Biochemist: The target is a conjugal transfer protein from Ligilactobacillus aviarius.

Target sequence: MLNNQSRKKGGYSLECTQKYVNPTGIFTYCGVMPEPVREYVDGKYTDRILANKVYVMQDTPDSKQNPICVKVLQPNLQELQFGQKLTFDNLLACEFFSGNRKDVYFKADNLHLKEAK

Starting nanobody, numbered sequentially rather than by an antibody scheme: QVQLQESGGGLVQPGGSLRLSCSASGSDHIFLLMGWYRQALGKQRELVANIQSDGTANYIDSVKGRFTISRDNAKNMVYLQMNSLKPEDTAVYFCNAVDHYSGRSLSLDSYWGQGTQVTVSS

Predicted structure:
Amino acid sequence: MLNNQSRKKGGYSLECTQKYVNPTGIFTYCGVMPEPVREYVDGKYTDRILANKVYVMQDTPDSKQNPICVKVLQPNLQELQFGQKLTFDNLLACEFFSGNRKDVYFKADNLHLKEAK
Amino acid sequence: QVQLQESGGGLVQPGGSLRLSCSASGSDHIFLLMGWYRQALGKQRELVANIQSDGTANYIDSVKGRFTISRDNAKNMVYLQMNSLKPEDTAVYFCNAVDHYSGRSLSLDSYWGQGTQVTVSS
């Protein structure tokens, strides 16, 4: 078996976030159905939704982190449609290192739809 | 290692058609999402269309009815049929493929091609 140890470096921080995204920037919903994160109790998942994973694009010169997956700590998401512009409250990233691989995770407290103008 | 290669760009008159192709090599599995982005001179890269592994496709409003995205999962190919082309469609078109990192549902691997120029001009 390959080494499956993960090493989280620095936790969630604004400094880490700014390496990858503008945390107050505008993002575009990419049309992939949000994936619910369900409560896990006594070895089983319940029907209670704690968060939703949302796939979004950012308009940035560095497109290597596009699309990204953001865990939004908002159990009841408003309906999303492909191409809608949105923003996040408290968008933060952290880095995980596993062997020679670096992974970047994103979370936010909420998302807000932005009307096109 | 995953590599994406676009082809099919070129110069075409308004009202013409082009078909873009993108091949993905170095992967033995089906990508979660494949798509086309474009970047016009002096503008940011924008999504044009994407298509999920089950064939569900999305388009931005400005290309709906003119562009058709499709994919061949067996060949790891994605296509963009572009009809009724307009000068505002002029851009470098980039292929994108997205996969889950093995065993990590919140971390995505995103791959990009080098781009192919589409120019629509009289």
């Amino acid at each position: 078996m390959l080494n499956n140890q993960s090493r989280k470096k620095g936790g969630y921080s604004l400094e880490c976030t700014q390496k990858y995204v503008n945390p107050t920037g505008i993002f575009t919903y990419c049309g992939v159905m949000p994936e619910p994160v369900r409560e896990y109790v006594d070895g089983k998942y319940t029907d209670r939704i704690l968060a939703n994973k949302v796939y979004v694009m950012q308009d940035t010169p560095d497109s290597k982190q596009n699309p990204i997956c953001v865990k939004v700590l908002q159990p009841n998401l408003q309906e999303l449609q492909f191409g809608q512009k949105l923003t996040f409250d408290n968008l933060l990233a952290c880095e995980f290192f596993s062997g020679n691989r670096k992974d970047v995770y994103f979370k936010a407290d909420n998302l807000h739809l932005k009307e096109a103008k | 290692q995953v590599q994406l290669q676009e082809s099919g760009g070129g110069l075409v008159q308004p009202g013409g058609s082009l078909r873009l192709s993108c091949s993905a090599s170095g992967s033995d599995h089906i990508f979660l999402l494949m798509g086309w982005y474009r970047q016009a001179l002096g503008k940011q890269r924008e999504l044009v269309a994407n298509i999920q592994s089950d064939g569900t496709a999305n388009y931005i409003d400005s290309v709906k009815g003119r562009f058709t995205i499709s994919r061949d999962n067996a060949k790891n190919m994605v296509y963009l049929q572009m009809n009724s082309l307009k000068p505002e469609d002029t851009a470098v078109y980039f292929c994108n493929a997205v996969d889950h990192y093995s065993g990590r549902s919140l971390s995505l691997d995103s791959y990009w091609g080098q781009g192919t120029q589409v120019t629509v001009s009289s």

Structural biologist: All the structures and binding changes here are computed, not measured.

Biochemist: Take the nanobody mutant with histidine 29 to serine in CDR1 and tyrosine 101 to serine in CDR3. Is it a tighter or looser binder than the starting sequence?

Structural biologist: Neither; predicted affinity is about equal, so the start remains the parent sequence. Position 29 has no stable contact either way. Tyr101 rests against target Arg101, which serine only grazes, so that packing seems dispensable.

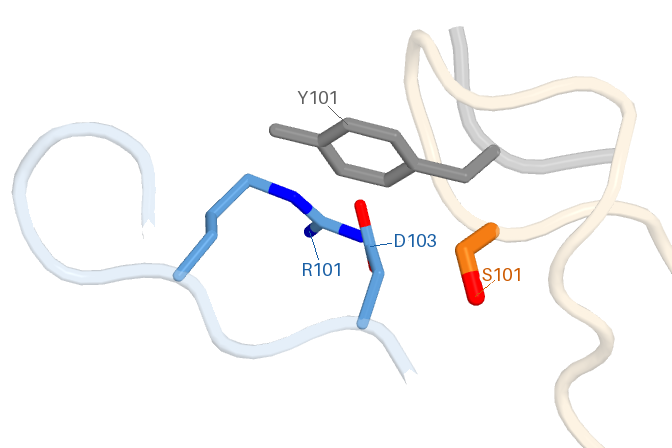
Tyrosine 101 to serine near target Arg101 and Asp103, with the old side chain gray, the new one orange and target residues blue. In every panel, a dashed line is a polar contact in that particular model; a bond that most other predictions lack is treated as absent in the text.

Biochemist: Would histidine 100 to arginine with arginine 104 to valine, both in CDR3, bind better or worse?

Structural biologist: About the same in the model, and neither is kept. Arg100 replaces packing on target Tyr55 with a hydrogen bond and forms a salt bridge to target Glu35. Val104 gives up the salt bridge to target Asp103. Gain and loss may cancel.

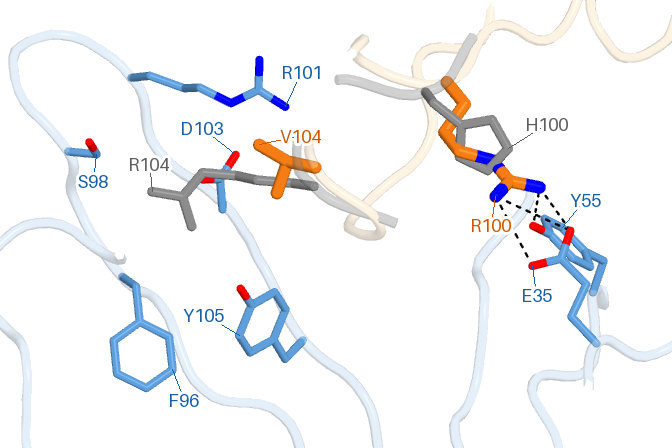
Histidine 100 to arginine and arginine 104 to valine, with target Glu35, Tyr55 and Asp103.

Biochemist: Does leucine 106 to methionine, in CDR3, gain or lose affinity?

Structural biologist: It is predicted to gain, and becomes the parent sequence. Leucine lies against target Lys53 and Tyr105. Methionine reaches target Cys69, Val70, Lys71, Tyr105 and Phe106, while its backbone hydrogen-bonds to those of target Cys69 and Val104. A flexible, unbranched side chain probably lets the loop settle against these strands.

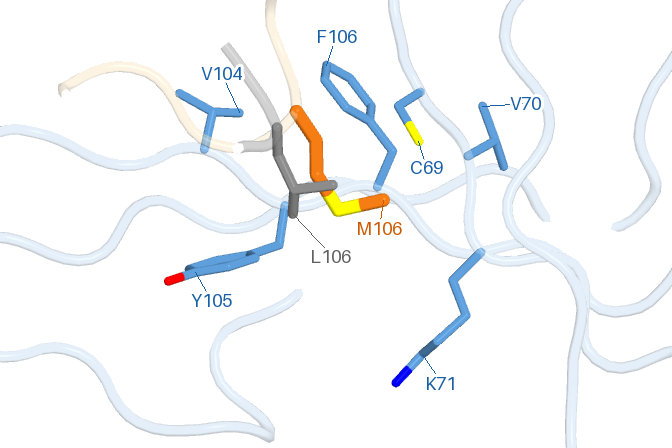
Leucine 106 to methionine, the old binder overlaid on the new pose, with target Cys69, Val104, Tyr105 and Phe106.

Biochemist: Is the CDR3 mutant glycine 103 to serine tighter or looser?

Structural biologist: Neither, by prediction, so Gly103 stays. Neither residue has a lasting hold on the target. Elsewhere, binder Trp112 gains a hydrogen bond to the backbone of target Lys64, and Met106 loses its packing on target Tyr105.

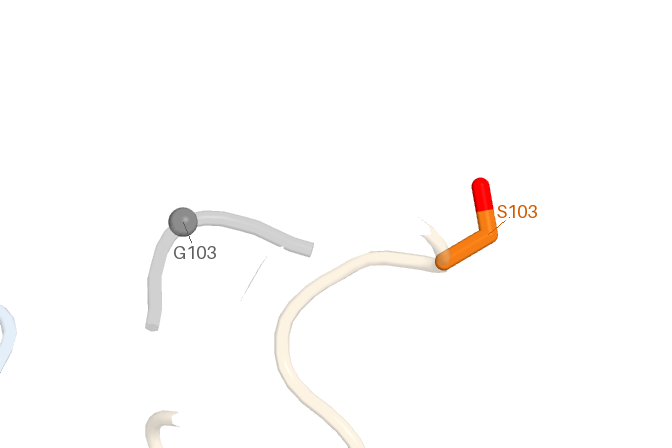
Glycine 103 to serine, the old binder overlaid on the new pose, with no target residue near enough to draw.

Biochemist: Would leucine 32 to phenylalanine, in CDR1, bind better or worse?

Structural biologist: Better, the model says, and it joins the parent sequence. Leucine packs only against target Tyr55, whereas phenylalanine spans both Tyr55 and target Val32. The broad ring likely covers this hydrophobic patch more fully.

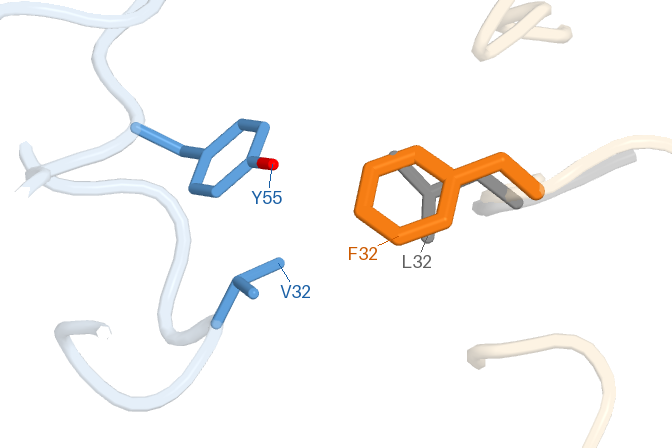
Leucine 32 to phenylalanine, with target Val32 and Tyr55.

Biochemist: Does phenylalanine 32 to arginine gain or lose affinity?

Structural biologist: It loses a great deal of predicted affinity, so Phe32 stays. Arginine forms a salt bridge with target Glu35 but abandons target Val32 and Tyr55, and framework Ile60 comes off target Phe82. An ion pair apparently cannot make up for that nonpolar contact.

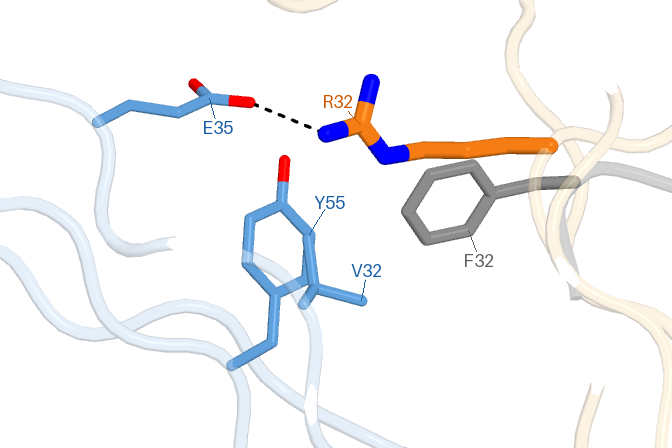
Phenylalanine 32 to arginine, with target Val32, Glu35 and Tyr55.

Biochemist: Is asparagine 50 to tryptophan in CDR2, with serine 110 to leucine in CDR3, tighter or looser?

Structural biologist: Far looser as modelled, and both are dropped. Asn50 hydrogen-bonds to the backbone of target Cys30 and touches target Phe82. Tryptophan keeps Phe82 and reaches target Pro67, but loses the bond. Leu110 adds target Asn66 to serine's contact with Pro67. The lost bond is a plausible cause, though either bulky replacement could be responsible.

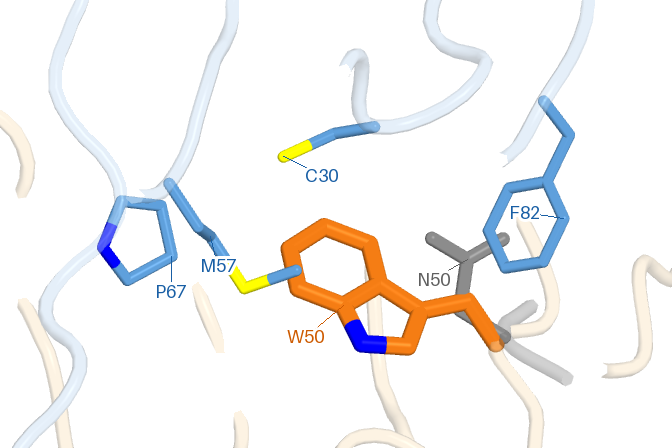
Asparagine 50 to tryptophan, with target Cys30, Pro67 and Phe82.

Biochemist: Would phenylalanine 32 to leucine with methionine 106 to isoleucine bind better or worse?

Structural biologist: Much worse in the prediction, leaving the parent sequence unchanged. Leu32 loses target Val32 and only brushes Tyr55. Ile106 retains target Lys53 and Tyr105 but lets go of Cys69, Lys71 and Phe106. We know leucine is the less favored residue at 32, and isoleucine's branching near the backbone may add to the cost.

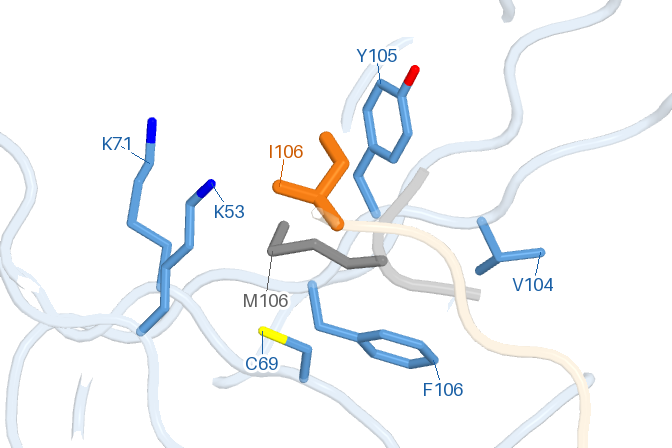
Methionine 106 to isoleucine, with target Lys53, Cys69, Lys71, Tyr105 and Phe106.

Biochemist: Does phenylalanine 32 to tyrosine, with tyrosine 59 to phenylalanine in CDR2, gain or lose affinity?

Structural biologist: It is expected to lose, so neither is kept. Tyr32 still packs against target Val32 and Tyr55, and either ring at 59 just skims target Phe82. These contacts do not explain the decline or show which replacement causes it.

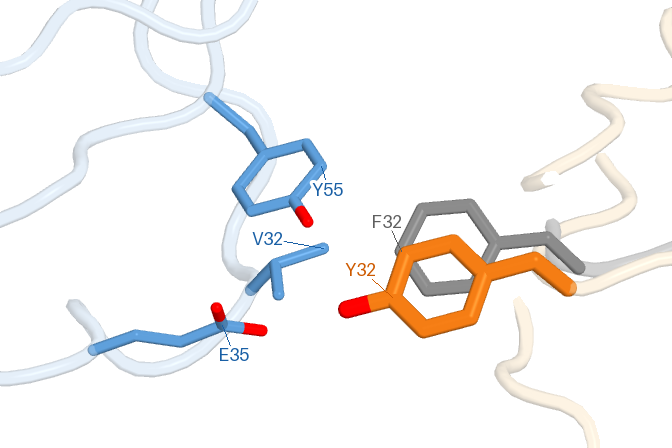
Phenylalanine 32 to tyrosine, with target Val32, Glu35 and Tyr55.

Biochemist: Is leucine 33 to arginine in CDR1, with valine 98 to threonine in CDR3, tighter or looser?

Structural biologist: Far looser by prediction, and it is set aside. In the parent sequence, Leu33 rests on target Val32 and Val98 on target Pro67. The model cannot place the mutant reliably, so its contacts are unknown. Making two nonpolar contact residues charged or polar may undermine the fit.

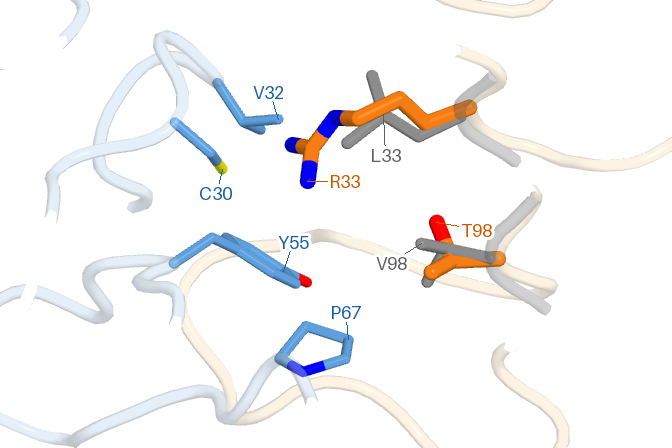
Leucine 33 to arginine and valine 98 to threonine, overlaid on the earlier design's pose, with target Val32 and Pro67.

Biochemist: Would glutamine 52 to histidine, in CDR2, bind better or worse?

Structural biologist: Worse, as computed, so Gln52 stays. Both residues lie against target Val32. Binder Ser110 shifts from target Pro67 to Asn66, but the contacts offer no clear explanation.

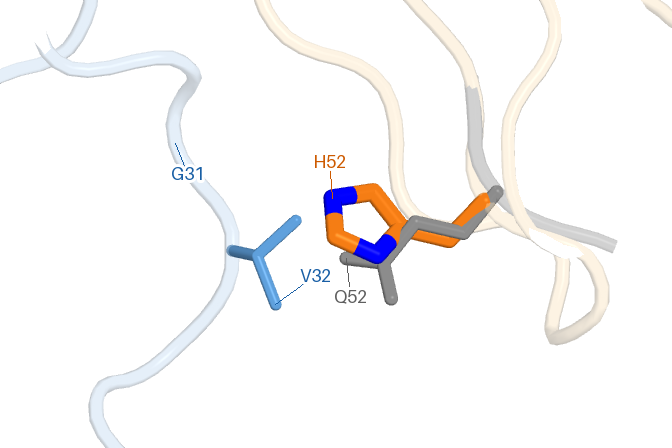
Glutamine 52 to histidine, with target Gly31 and Val32.

Biochemist: Does asparagine 50 to tyrosine with asparagine 58 to valine, both in CDR2, gain or lose affinity?

Structural biologist: The predicted loss is large, and both asparagines remain. Tyr50 meets target Pro67 but gives up target Phe82 and the hydrogen bond to the backbone of target Cys30. Val58 preserves asparagine's contact with Phe82. Both mutants with a ring at 50 lose that bond, which suggests a small polar residue fits there, though neither isolates the effect.

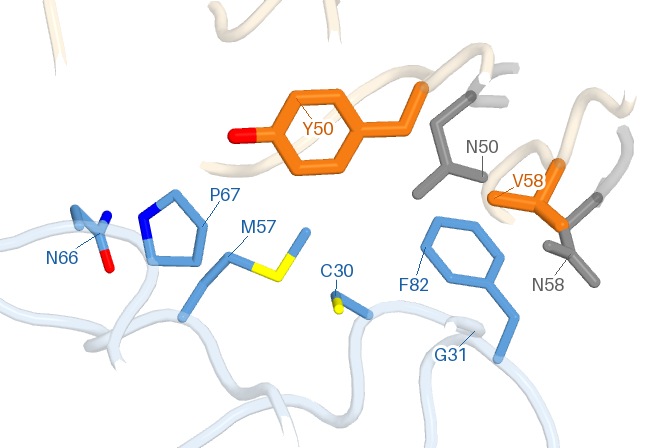
Asparagine 50 to tyrosine and asparagine 58 to valine, with target Cys30, Pro67 and Phe82.

Biochemist: Is serine 107 to isoleucine with serine 110 to alanine, both in CDR3, tighter or looser?

Structural biologist: Tighter in the model, and both enter the parent sequence. Ser107 offers a backbone hydrogen bond to target Val104; isoleucine instead packs against target Tyr20, Asn66 and Val104. Ala110 sits on target Pro67, as serine does. The added nonpolar surface at 107 is the likelier explanation, but the replacements are only seen together.

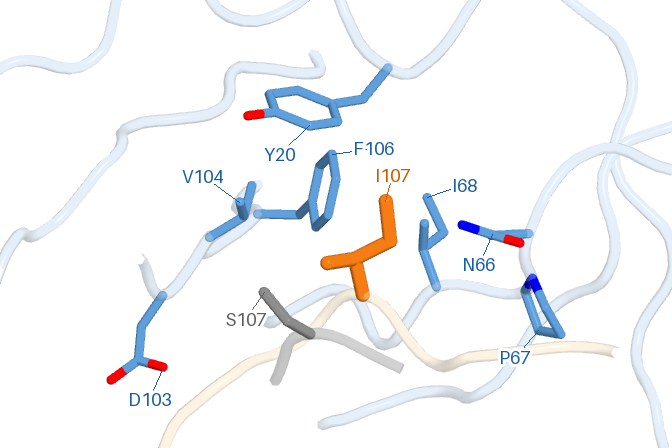
Serine 107 to isoleucine, with target Tyr20, Asn66 and Val104.

Biochemist: Would serine 105 to aspartate with methionine 106 to isoleucine, both in CDR3, bind better or worse?

Structural biologist: It is predicted to be much worse and is not kept. Ser105 touches target Asp103 and hydrogen-bonds to the backbone of target Val104. Aspartate trades these for target Tyr105 and a salt bridge with Lys53. Ile106 keeps target Tyr105 and picks up Asp103, but loses Lys53, Cys69 and both backbone bonds. The loop seems to lose its alignment with the target's strands.

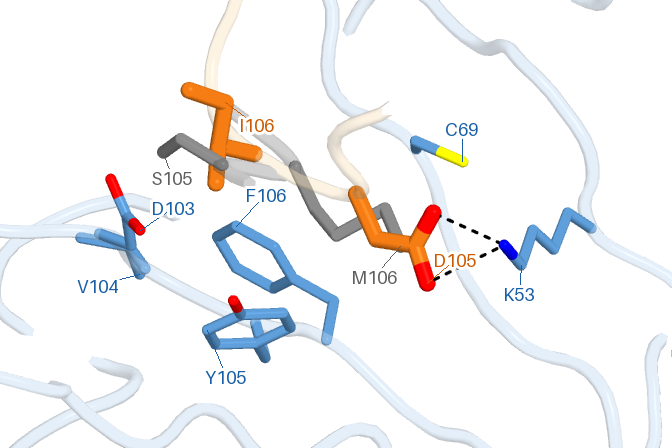
Serine 105 to aspartate and methionine 106 to isoleucine, with target Lys53, Cys69, Asp103, Val104 and Tyr105.

Biochemist: Does asparagine 58 to glycine in CDR2, with aspartate 109 to glutamate in CDR3, gain or lose affinity?

Structural biologist: Neither, in the prediction, so the parent sequence stands. Gly58 gives up most of the contact with target Phe82, and either acid at 109 only grazes target Asn66. Neither side chain appears essential.

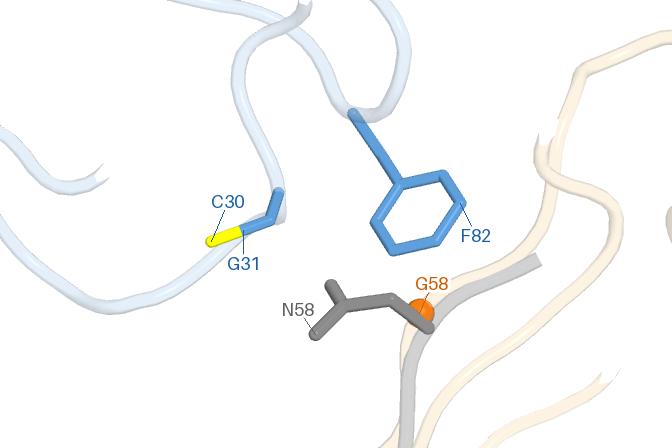
Asparagine 58 to glycine, with target Cys30, Gly31 and Phe82.

Biochemist: Is leucine 33 to tyrosine, in CDR1, tighter or looser?

Structural biologist: Neither; modelled affinity is about level, and Leu33 stays. Leucine now rests on target Cys30, and tyrosine covers both Cys30 and target Val32. There seems to be room for a ring, but little reward for it.

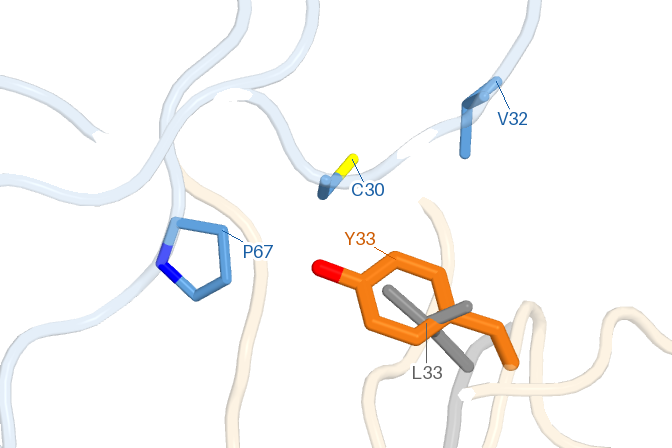
Leucine 33 to tyrosine, with target Cys30, Val32 and Pro67.

Biochemist: Would serine 105 to valine with leucine 108 to phenylalanine, both in CDR3, bind better or worse?

Structural biologist: Worse, by prediction, so both are dropped. Val105 still touches target Asp103 but has no hydroxyl to bond with the backbone of target Val104. Phe108 keeps leucine's contacts with target Tyr55, Pro67 and Ile68, adding Cys69 and a backbone hydrogen bond to Asn66. The loss at 105 may outweigh these additions, or the ring may fit less comfortably.

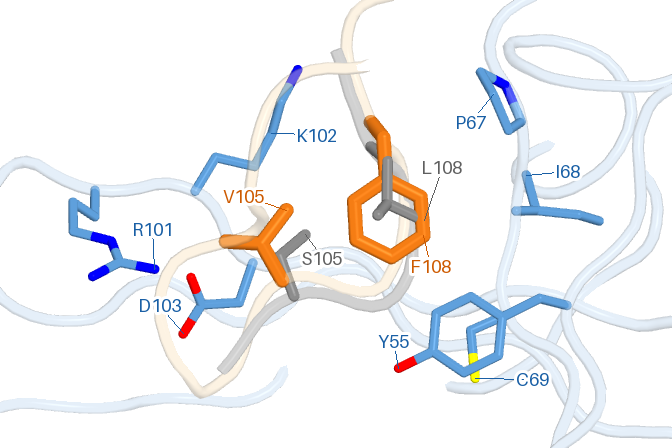
Serine 105 to valine and leucine 108 to phenylalanine, with target Tyr55, Pro67, Ile68, Cys69 and Asp103.

Biochemist: Does serine 105 to tyrosine, on its own, gain or lose affinity?

Structural biologist: It loses predicted affinity, and Ser105 stays. Tyrosine lies against target Arg101 and Asp103, but the hydrogen bond to the backbone of target Val104 disappears. Aspartate and valine lose it too, so serine's short reach to that backbone probably matters.

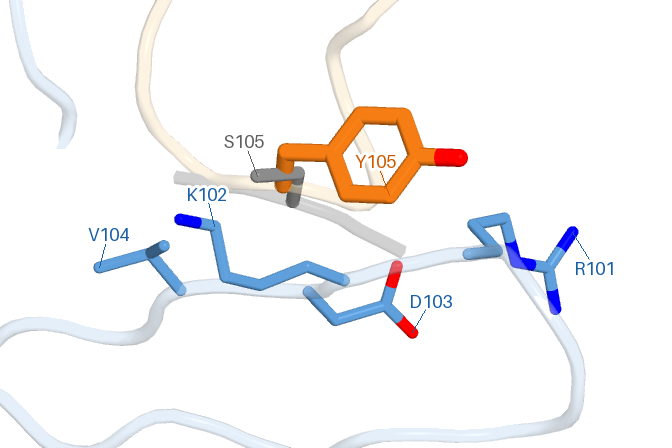
Serine 105 to tyrosine, with target Arg101, Asp103 and Val104.

Biochemist: Is tyrosine 101 to arginine with serine 102 to glycine, both in CDR3, tighter or looser?

Structural biologist: Tighter as computed, and both are carried forward. In the parent sequence, neither position holds a stable contact. The new Arg101 only skims target Asn66, and Gly102 brushes target Arg101 and Asp103. Binder Arg104 gains a backbone hydrogen bond to target Asp103. Glycine may ease the loop's turn, but the direct contacts explain little.

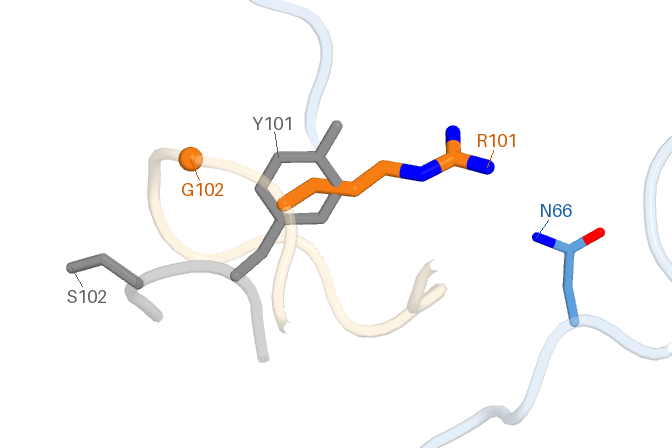
Tyrosine 101 to arginine and serine 102 to glycine, the old binder overlaid on the new pose, with target Asn66.

Biochemist: Which design comes out best overall?

Structural biologist: The one carrying Phe32, Arg101, Gly102, Met106, Ile107 and Ala110. It is predicted to bind far better than the start, with a confidently modelled interface.

Final sequence: QVQLQESGGGLVQPGGSLRLSCSASGSDHIFFLMGWYRQALGKQRELVANIQSDGTANYIDSVKGRFTISRDNAKNMVYLQMNSLKPEDTAVYFCNAVDHRGGRSMILDAYWGQGTQVTVSS

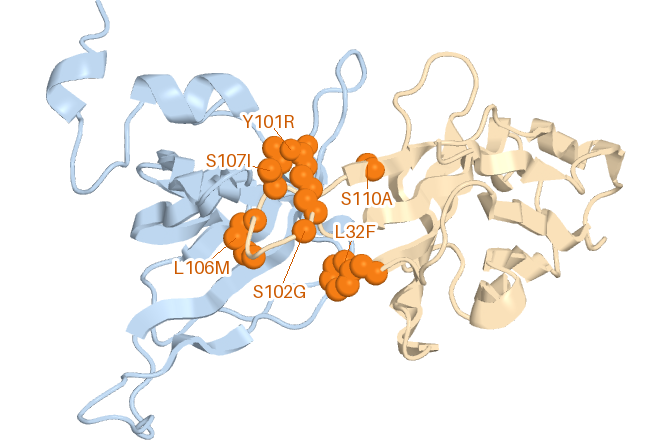
The final complex, with the target pale blue, the binder pale orange and side chains that differ from the start as orange spheres.

Biochemist: What does this target want from a binder?

Structural biologist: The predictions favor a CDR3 that combines backbone hydrogen bonds with hydrophobic packing. Small, polar Ser105 bonds to the backbone of target Val104, and unbranched Met106 pairs with the backbones of target Cys69 and Val104. Nonpolar Ile107 lies against target Tyr20, Ile68, Val104 and Phe106, while Leu108 covers target Tyr55, Pro67 and Ile68. Binder Val98 and Ala110 also rest on that proline.

Outside CDR3, they favor phenylalanine at 32 across target Val32 and Tyr55, leucine or tyrosine at 33, glutamine over histidine at 52, and Asn50 bonded to the backbone of target Cys30. Framework Leu47 and Ile60 pack around target Phe82.

They disfavor arginine at 32 and tyrosine at 105. On the weaker evidence of paired replacements, they also argue against rings at 50, isoleucine at 106, aspartate or valine at 105, and making 33 and 98 polar together. No mutant with a new salt bridge at a replaced position improves predicted binding, so the nonpolar contacts and the hydrogen bonds to the target's backbone are the features to preserve.